# Pairing a minibinder with a Phytophthora protein strand

An exposed β-strand poses two chemical problems at once: its backbone needs hydrogen-bond partners, and its nonpolar side chains need cover from water. Our target, a Phytophthora protein annotated as regulator of chromosome condensation 1/beta-lactamase-inhibitor protein II, presented such a strand, flanked by histidines and charged residues. Every structure and binding outcome here came from a model, and none was measured.

The target sequence: MYMSYVACGEYHSLALSSDGRVFSWGCSTYGKLGRASDGERYVVRRIAAGKDHSLAISSDGAVFTWGRGDSGQLGHGCYMDVSEPKQVMAISAAISEKCGLIDIAGGNDFSIFLLQNGTAYICGRDPSLDIEKLHLSPSLLTLPSTLEGEFFGQIAAVSCGEAHYALLSKSGALLVSFSSLSQLSPDAGSATAEMQERRVEWVKEAGDVHRMVCGASHTLVVV

The starting 82-residue minibinder: MITLDVRPFRDERGRRRAEIELVERDEDGRVVVEFRAEVAAEDVPDVLRSLAEILDMIHAHPEERDGVRVRMTPPPRERAER

Here is the predicted structure of the unmutated complex.
């Protein structure tokens, strides 16, 4: 047995063994270490960590989250911290035998789930929307209408920084969330929720991107 | 062979900065991976961590070719805030 992958939050770490066990160490605040993983219940094939929460995909395609939940980042429909892995039941409606989860990522207070068909879901404090808008359950990550005619690929990869996320399409398009200075203006407070689009930009200067990973406030790409 | 160079300096306003340069060469001396960026000095550990992660991705996938460039892009808002 050897460790095949490591995921790190701000003060905690997760490791995934070659036989599907999850180990954790570091700060236990919010329950983000979870109870000791007992792989006997589930074989895990993917892990990720946000700042103060943890995520896993089992070999059966179930998604588990634990740790800090007070922004909805665990996707359980509530604000509760969870000290042992708990299945995200709301994403199950989007999963089928033809379309399972292929990846997960976590930021400071949000989580992103990527499906095989190239769609993604987000919960918690979505950095591309108004700061007061929290998704307690996975919400479909719809791209802004201004990108529809230019963005034609399915999402192939996702990565999260502290307060941004990056999406890579199968065609090599890199999309990155951004903040707006007018987001907190008095007029922004009067806008209806139906009119808000996610602040996501196609970074055309990056060219055809093959790989990407977010750091805290930056994104690295392979071209 | 991978070479990594981190060169700290102060900009014209006294802020601590660093230039990061990573180059990987094959047995023939050809550049197979390159990365260059200037960052705030306090961001160096985080950039190196993400750089290590993306290098692992490059080395794990056979579709990668010689002369692969790694670039750093900030969120659009940071570059617009001048």
């Amino acid at each position: 047995m050897y460790m095949s992958y490591v995921a790190c939050g701000e003060y905690h770490s997760l490791a995934l063994s070659s036989d599907g066990r999850v180990f954790s160490w570091g700060c236990s605040t919010y329950g983000k270490l979870g109870r000791a993983s007992d792989g006997e219940r589930y074989v895990v094939r993917r892990i990720a960590a946000g700042k103060d929460h943890s995520l896993a995909i089992s070999s059966d395609g179930a998604v588990f989250t634990w740790g800090r939940g007070d922004s909805g980042q665990l996707g359980h429909g509530c604000y509760m911290d969870v000290s042992e892995p708990k299945q995200v039941m709301a994403i199950s409606a989007a999963i089928s035998e033809k379309c399972g989860l292929i990846d997960i990522a976590g930021g400071n207070d949000f989580s992103i789930f990527l499906l095989q068909n190239g769609t993604a879901y987000i919960c918690g404090r979505d950095p591309s929307l108004d700061i007061e808008k929290l998704h307690l359950s996975p919400s479909l990550l719809t791209l802004p209408s201004t990108l529809e005619g230019e963005f034609f690929g399915q999402i192939a990869a996702v990565s999260c920084g502290e307060a941004h996320y990056a999406l890579l399409s199968k065609s090599g398009a890199l999309l990155v969330s951004f903040s707006s200075l007018s987001q907190l203006s008095p007029d922004a407070g009067s806008a209806t929720a139906e009119m808000q689009e996610r602040r996501v930009e196609w970074v055309k200067e990056a060219g055809d991107v093959h790989r990407m990973v977010c750091g805290a406030s930056h994104t690295l790409v392979v071209v | 062979m991978i070479t990594l160079d981190v060169r700290p300096f102060r900009d014209e306003r006294g802020r601590r900065r660093a230039e990061i340069e990573l180059v990987e060469r094959d047995e023939d001396g050809r550049v197979v991976v390159e990365f260059r960026a200037e960052v705030a000095a306090e961001d160096v550990p985080d950039v190196l961590r993400s750089l290590a992660e993306i290098l692992d991705m490059i080395h794990a996938h056979p579709e990668e070719r010689d002369g692969v460039r790694v670039r750093m892009t900030p969120p659009p808002r940071e570059r617009a805030e001048r």

The binder's fourth strand paired with target Thr219, Val221 and Val223. Its first helix laid Ile54 across target Val213, Leu220 and Val222, while binder Ser50 hydrogen-bonded to target His218 and binder Glu64 formed a salt bridge with target Arg211. In each round, a script changed the best design so far, which we call the reference.

## The pairing strand and its neighbours

Round one introduced R71I + M72I + R79Y, and predicted affinity rose. Binder Ile71 kept its backbone bond to target Val221 and packed against Val221 and Ala206 instead of Val223. Ile72 covered target His218 and Leu220 as methionine had, and Tyr79 found no steady partner. Branched isoleucine suits a strand, which may have helped, though no change was isolated. This became the reference.

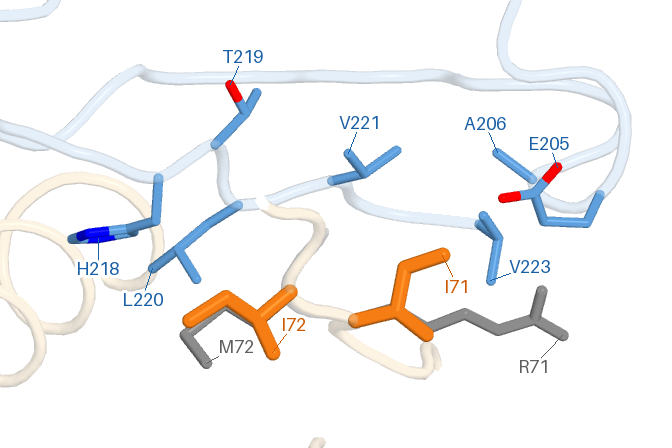
R71I + M72I near target Ala206, His218, Leu220 and Val221, with old side chains gray, new ones orange and target residues blue. Throughout, dashed lines are the polar contacts of just the one model drawn; only those that persist from model to model count as bonds in the text.

With V47H + R65V + I72T in round two, predicted affinity fell sharply. Binder His47 still met target His218, but the smaller Thr72 reached only Leu220, and Val65 lost the arginine's hydrogen bond to target His210. That loss, or the added polarity over a nonpolar patch, could have been responsible.

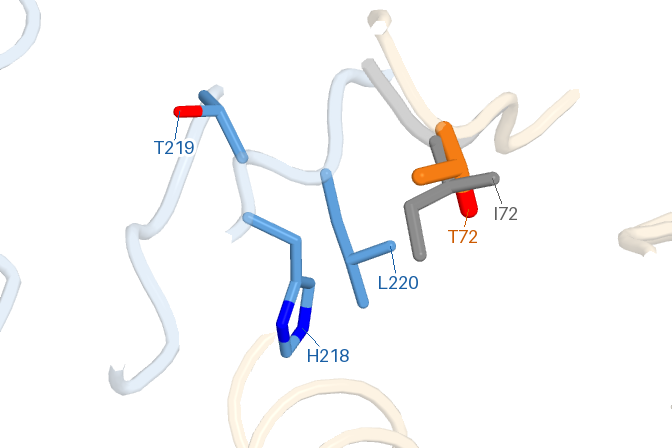
I72T beside target His218, Thr219 and Leu220.

Round three, R69I + P75D, left predicted affinity about level. Binder Asp75 gave up the proline's contacts with target His164, Ser179 and Ser217, and Ile69 moved from target Val223 to Leu220. The strand had slid, so that binder Val68 and Val70 now paired with Val223 and Val221. New backbone bonds apparently offset the old, and the reference stayed.

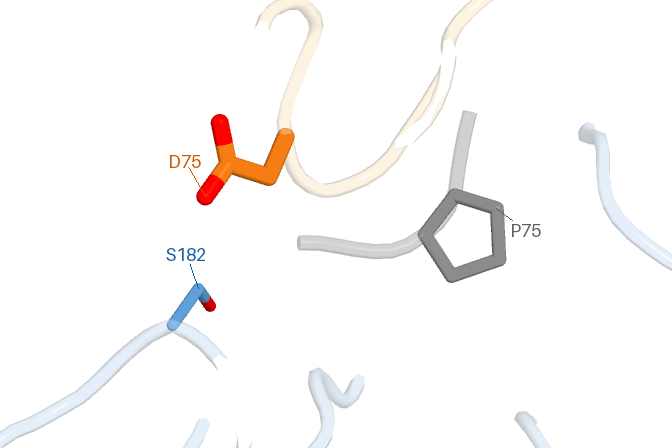
P75D near target Ser182, with the old binder laid onto the new pose.

Predicted affinity fell in round four, with M57W + I72W. The tryptophans kept their predecessors' target partners, Arg211 for position 57 and His218 and Leu220 for position 72. However, binder Ile54 lost touch with target Met212 and Val221, suggesting that the large rings disturbed the helix's seating.

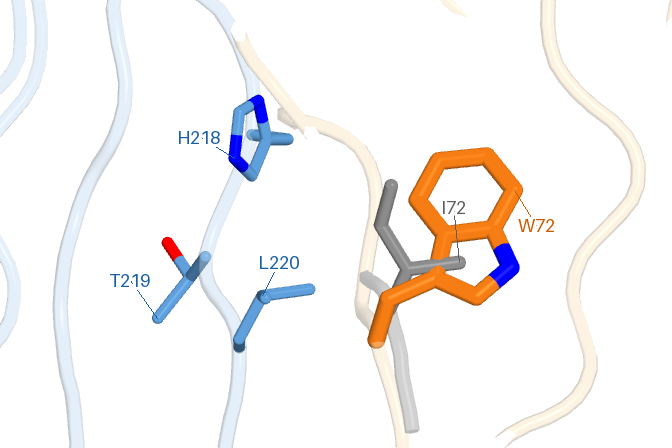
I72W against target His218, Thr219 and Leu220.

R69E + I72F + R77D, in round five, also lowered predicted affinity. The pose shifted, and binder Glu69 gained a salt bridge to target Lys204 while taking over the backbone bond to Val221 from Ile71. Binder Phe72 kept target His218 but lost Leu220, and Asp77 had no steady contact. The new charge pair evidently did not outweigh the rest.

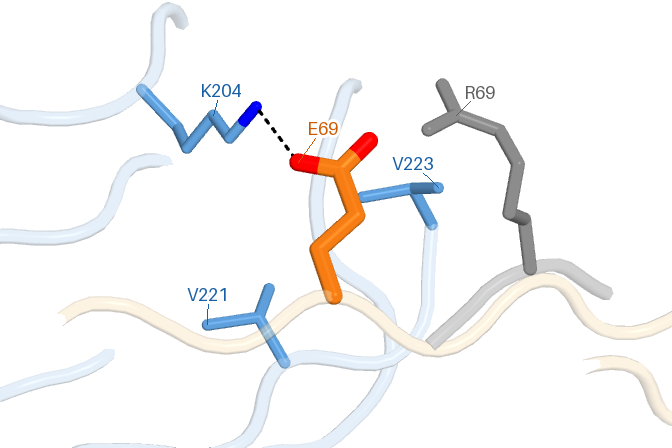
R69E with target Lys204, Val221 and Val223, the old binder laid onto the new pose.

## The helix and the loop beside target Arg211

Round six brought V47M + E64A and a steep fall in predicted affinity. Binder Met47 lay against target His218 as valine had. Ala64 could not keep the salt bridge to target Arg211, and binder Met57 lost its contact with that arginine too. Releasing Arg211 was a plausible cause, although the methionine at 47 may have contributed.

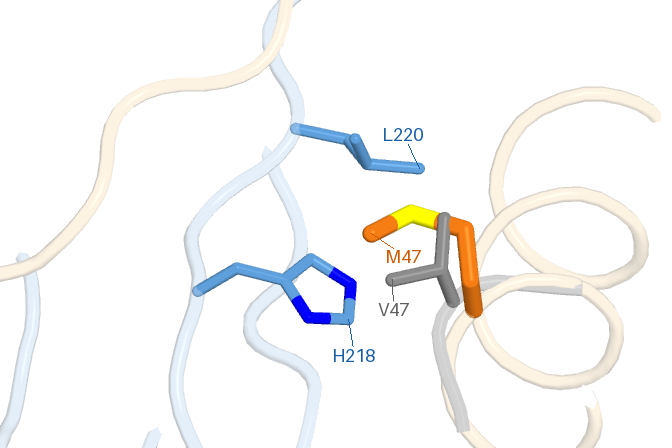
V47M next to target His218 and Leu220.

In round seven, E64W + R65F lowered predicted affinity. Binder Trp64 replaced the salt bridge with packing against target His210, Arg211 and Val222, while Phe65 lost the arginine's hold on His210. Aromatic surface seemed a poor substitute for this loop's polar interactions.

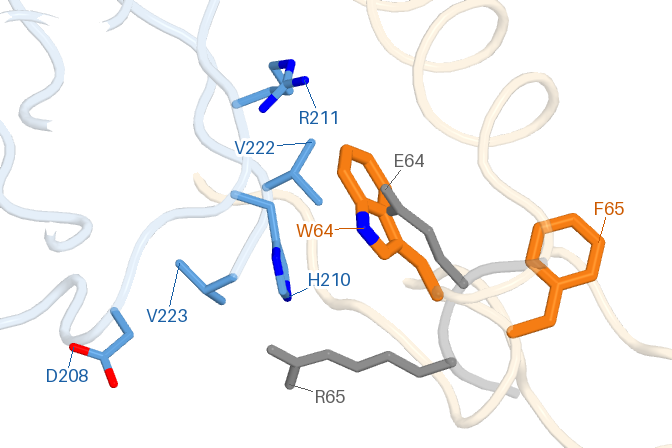
E64W + R65F near target His210, Arg211 and Val222.

## The surface around target His218, Leu220 and Val221

Round eight tried L51F + V70I + I72L, and predicted affinity fell a long way. Binder Phe51 only grazed target Leu220, where leucine had packed. Ile70 remained peripheral, and Leu72 kept target His218 and Leu220. The contacts hardly explained so large a fall.

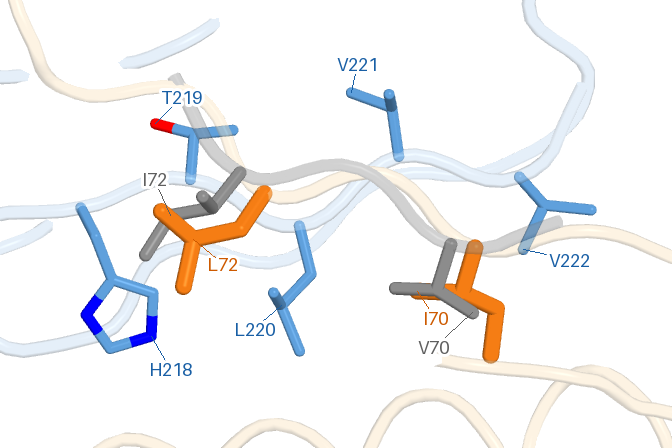
I72L + V70I along target His218, Leu220, Val221 and Val222.

With T73L + P74I in round nine, predicted affinity rose. Binder Leu73 retained the backbone bond to target Thr219, and its side chain moved from Thr219 to Val203 and Val221, a good match for an aliphatic group. Ile74 merely brushed target His218, though replacing proline may have made the strand more regular. Despite binder Pro76 losing its packing, this became the reference.

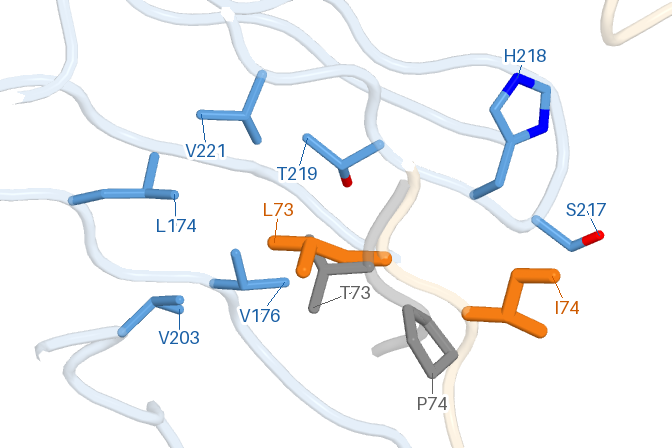
T73L + P74I near target Val203, His218, Thr219 and Val221.

Predicted affinity fell with round ten's I71Y + P76V. Binder Tyr71 kept the backbone bond to target Val221 but shifted its packing from Val221 to Val223, while Val76 scarcely reached target Ser179. Isoleucine may have fitted that spot better than a ring.

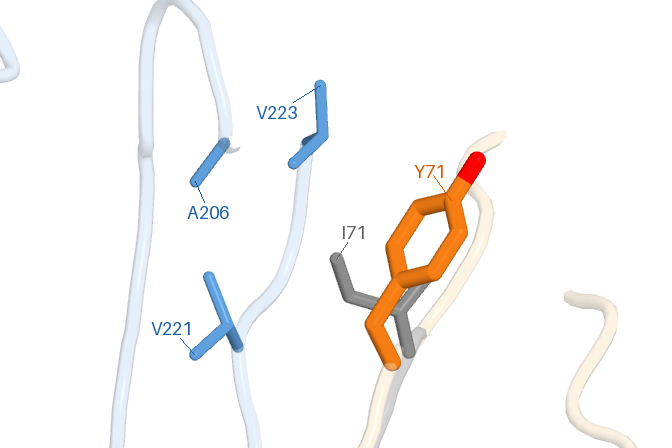
I71Y near target Ala206, Val221 and Val223.

Round eleven combined S50F + I54L + H61K, and predicted affinity fell drastically. The model could not place this binder reliably, so its new contacts were unknown. In the reference, Ser50 had hydrogen-bonded to target His218, Ile54 had filled the nonpolar centre, and His61 had made a backbone hydrogen bond to target Arg211. Disturbing any of them might have mattered.

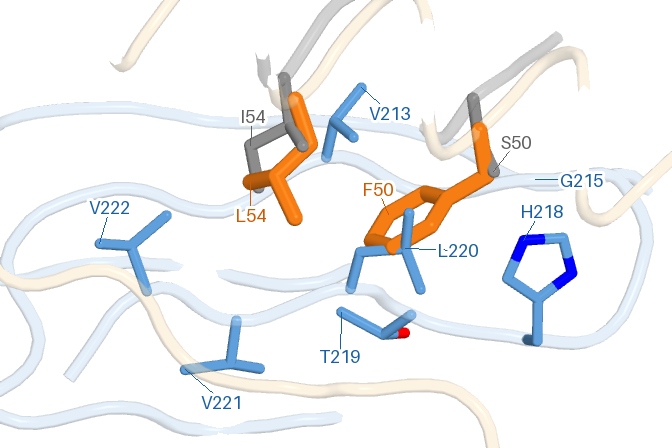
I54L + S50F near target Val213, His218 and Leu220, with the variant laid onto the earlier design's pose.

## The strand register and the tail

In round twelve, V70K + E78M raised predicted affinity. The pose shifted, and binder Lys70, replacing a marginal valine, took over the backbone bond to target Val223 from Arg69. Arg69 now engaged target His210 and Val222, and binder Met57 gained target Val213. Met78 only skimmed target Phe178 and Ser179, so the gain probably came from the new register, meaning which residues paired across the strands. This became the reference.

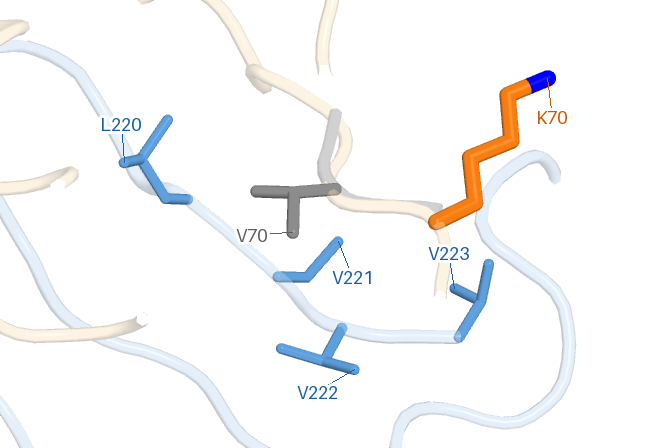
V70K alongside target Leu220, Val221, Val222 and Val223.

Round thirteen's M78A + Y79R left predicted affinity essentially unchanged. Binder Ala78 stayed marginal. Arg79 traded the tyrosine's contact with target Arg199 for packing on Phe178, a backbone bond to Ser179 and a salt bridge to Glu201, while binder Arg69 lost its hydrogen bond to His210. The tail's extra contacts brought no net benefit, and the reference stayed.

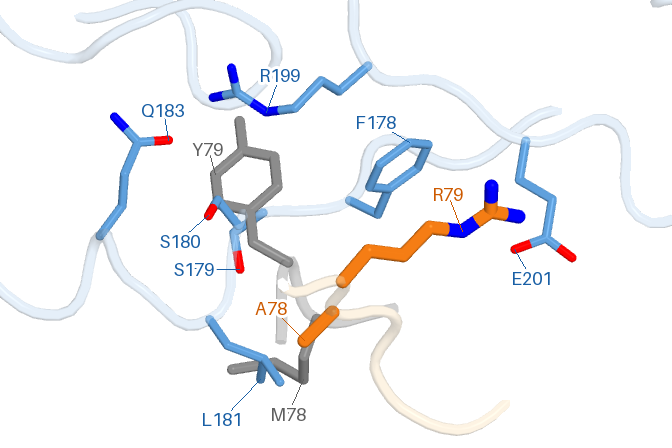
Y79R + M78A near target Phe178, Ser179, Arg199 and Glu201.

S50Y + Y79V, in round fourteen, sent predicted affinity far down. Binder Val79 still touched target Arg199. Tyr50 lost the serine's hydrogen bond to His218 and lay against target Val213, Cys214 and Gly215, while binder Val47 and Leu51 lost His218 and Leu220, respectively. The ring probably wedged the helix away, consistent with the round that included Phe50.

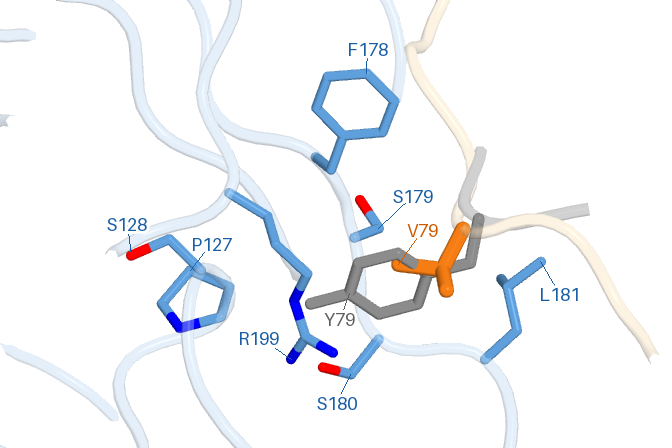
Y79V near target Phe178, Leu181 and Arg199.

Predicted affinity fell in round fifteen, with V33I + K70V + Y79R. Neither binder Ile33 nor Arg79 made steady contact. With valine back at 70, the earlier register returned: binder Arg69 paired with target Val223 again and left His210 and Val222, and Met57 left Val213. This reversal supported the idea that position 70 influenced the register.

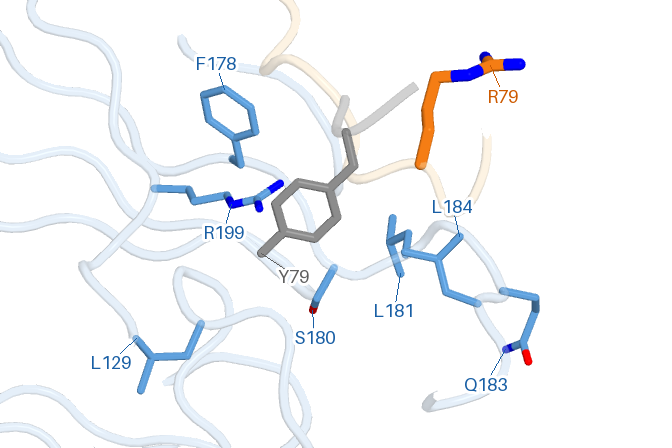
Y79R near target Phe178, Leu181, Gln183 and Arg199.

Round sixteen tested F35Q + E53D + K70W, and predicted affinity fell. Binder Trp70 preserved the backbone bond to target Val223, so that pairing did not require lysine. Asp53 still touched target Val213, but binder Met57 no longer did, and Gln35 lost the phenylalanine's packing on Leu220. Thinner nonpolar cover was a reasonable explanation.

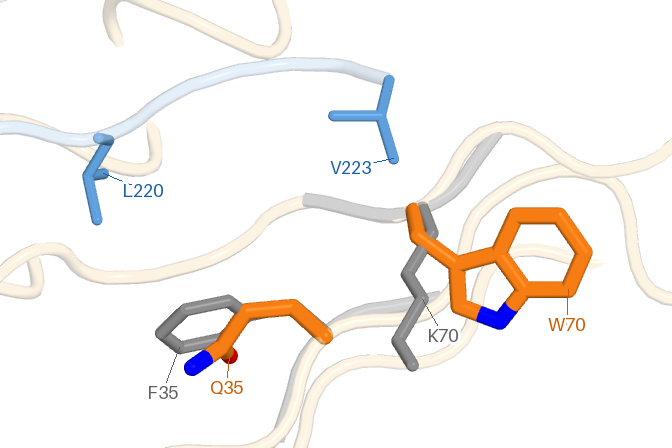
K70W + F35Q near target Leu220 and Val223.

## The interface as a whole

The best design came from round twelve and carried V70K + R71I + M72I + T73L + P74I + E78M + R79Y. Its predicted affinity stood far above the start's, with a confidently modelled interface.

Its sequence: MITLDVRPFRDERGRRRAEIELVERDEDGRVVVEFRAEVAAEDVPDVLRSLAEILDMIHAHPEERDGVRKIILIPPRMYAER

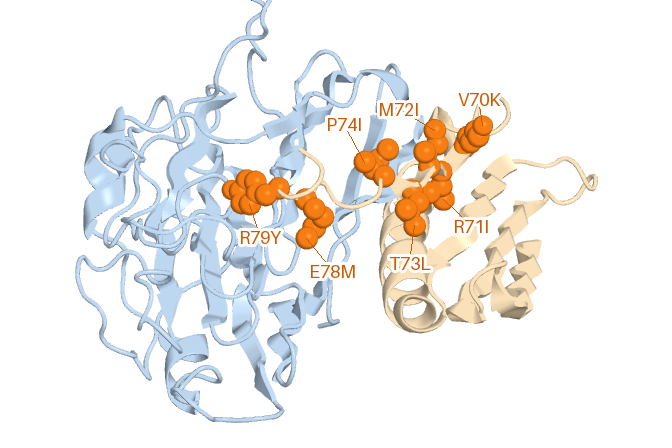
The final complex, with the target pale blue, the binder pale orange and side chains that differ from the start as orange spheres.

The predictions favored a binder strand in which Lys70, Ile72 and Ile74 paired through their backbones with target Val223, Val221 and Thr219. They favored aliphatic side chains from 71 to 74, with Ile71 and Leu73 covering target Leu220 and Ile74 reaching Val203. Binder Phe35, Leu51, Ile54 and Ile58 completed the nonpolar cover over Leu220 and Val222.

Around that centre, they favored polar partners: a small serine at binder position 50 for target His218, glutamate at 64 for Arg211, and arginine at 69 for His210. In the tail, binder Arg77 formed salt bridges with target Glu201 and Glu205, while positions 78 and 79 appeared more tolerant.

Because changes always came in groups, the warnings are inferences. The predictions disfavored designs with aromatic rings at binder positions 50, 51, 71 or 72, with valine restored at 70, or without the carboxylate facing target Arg211.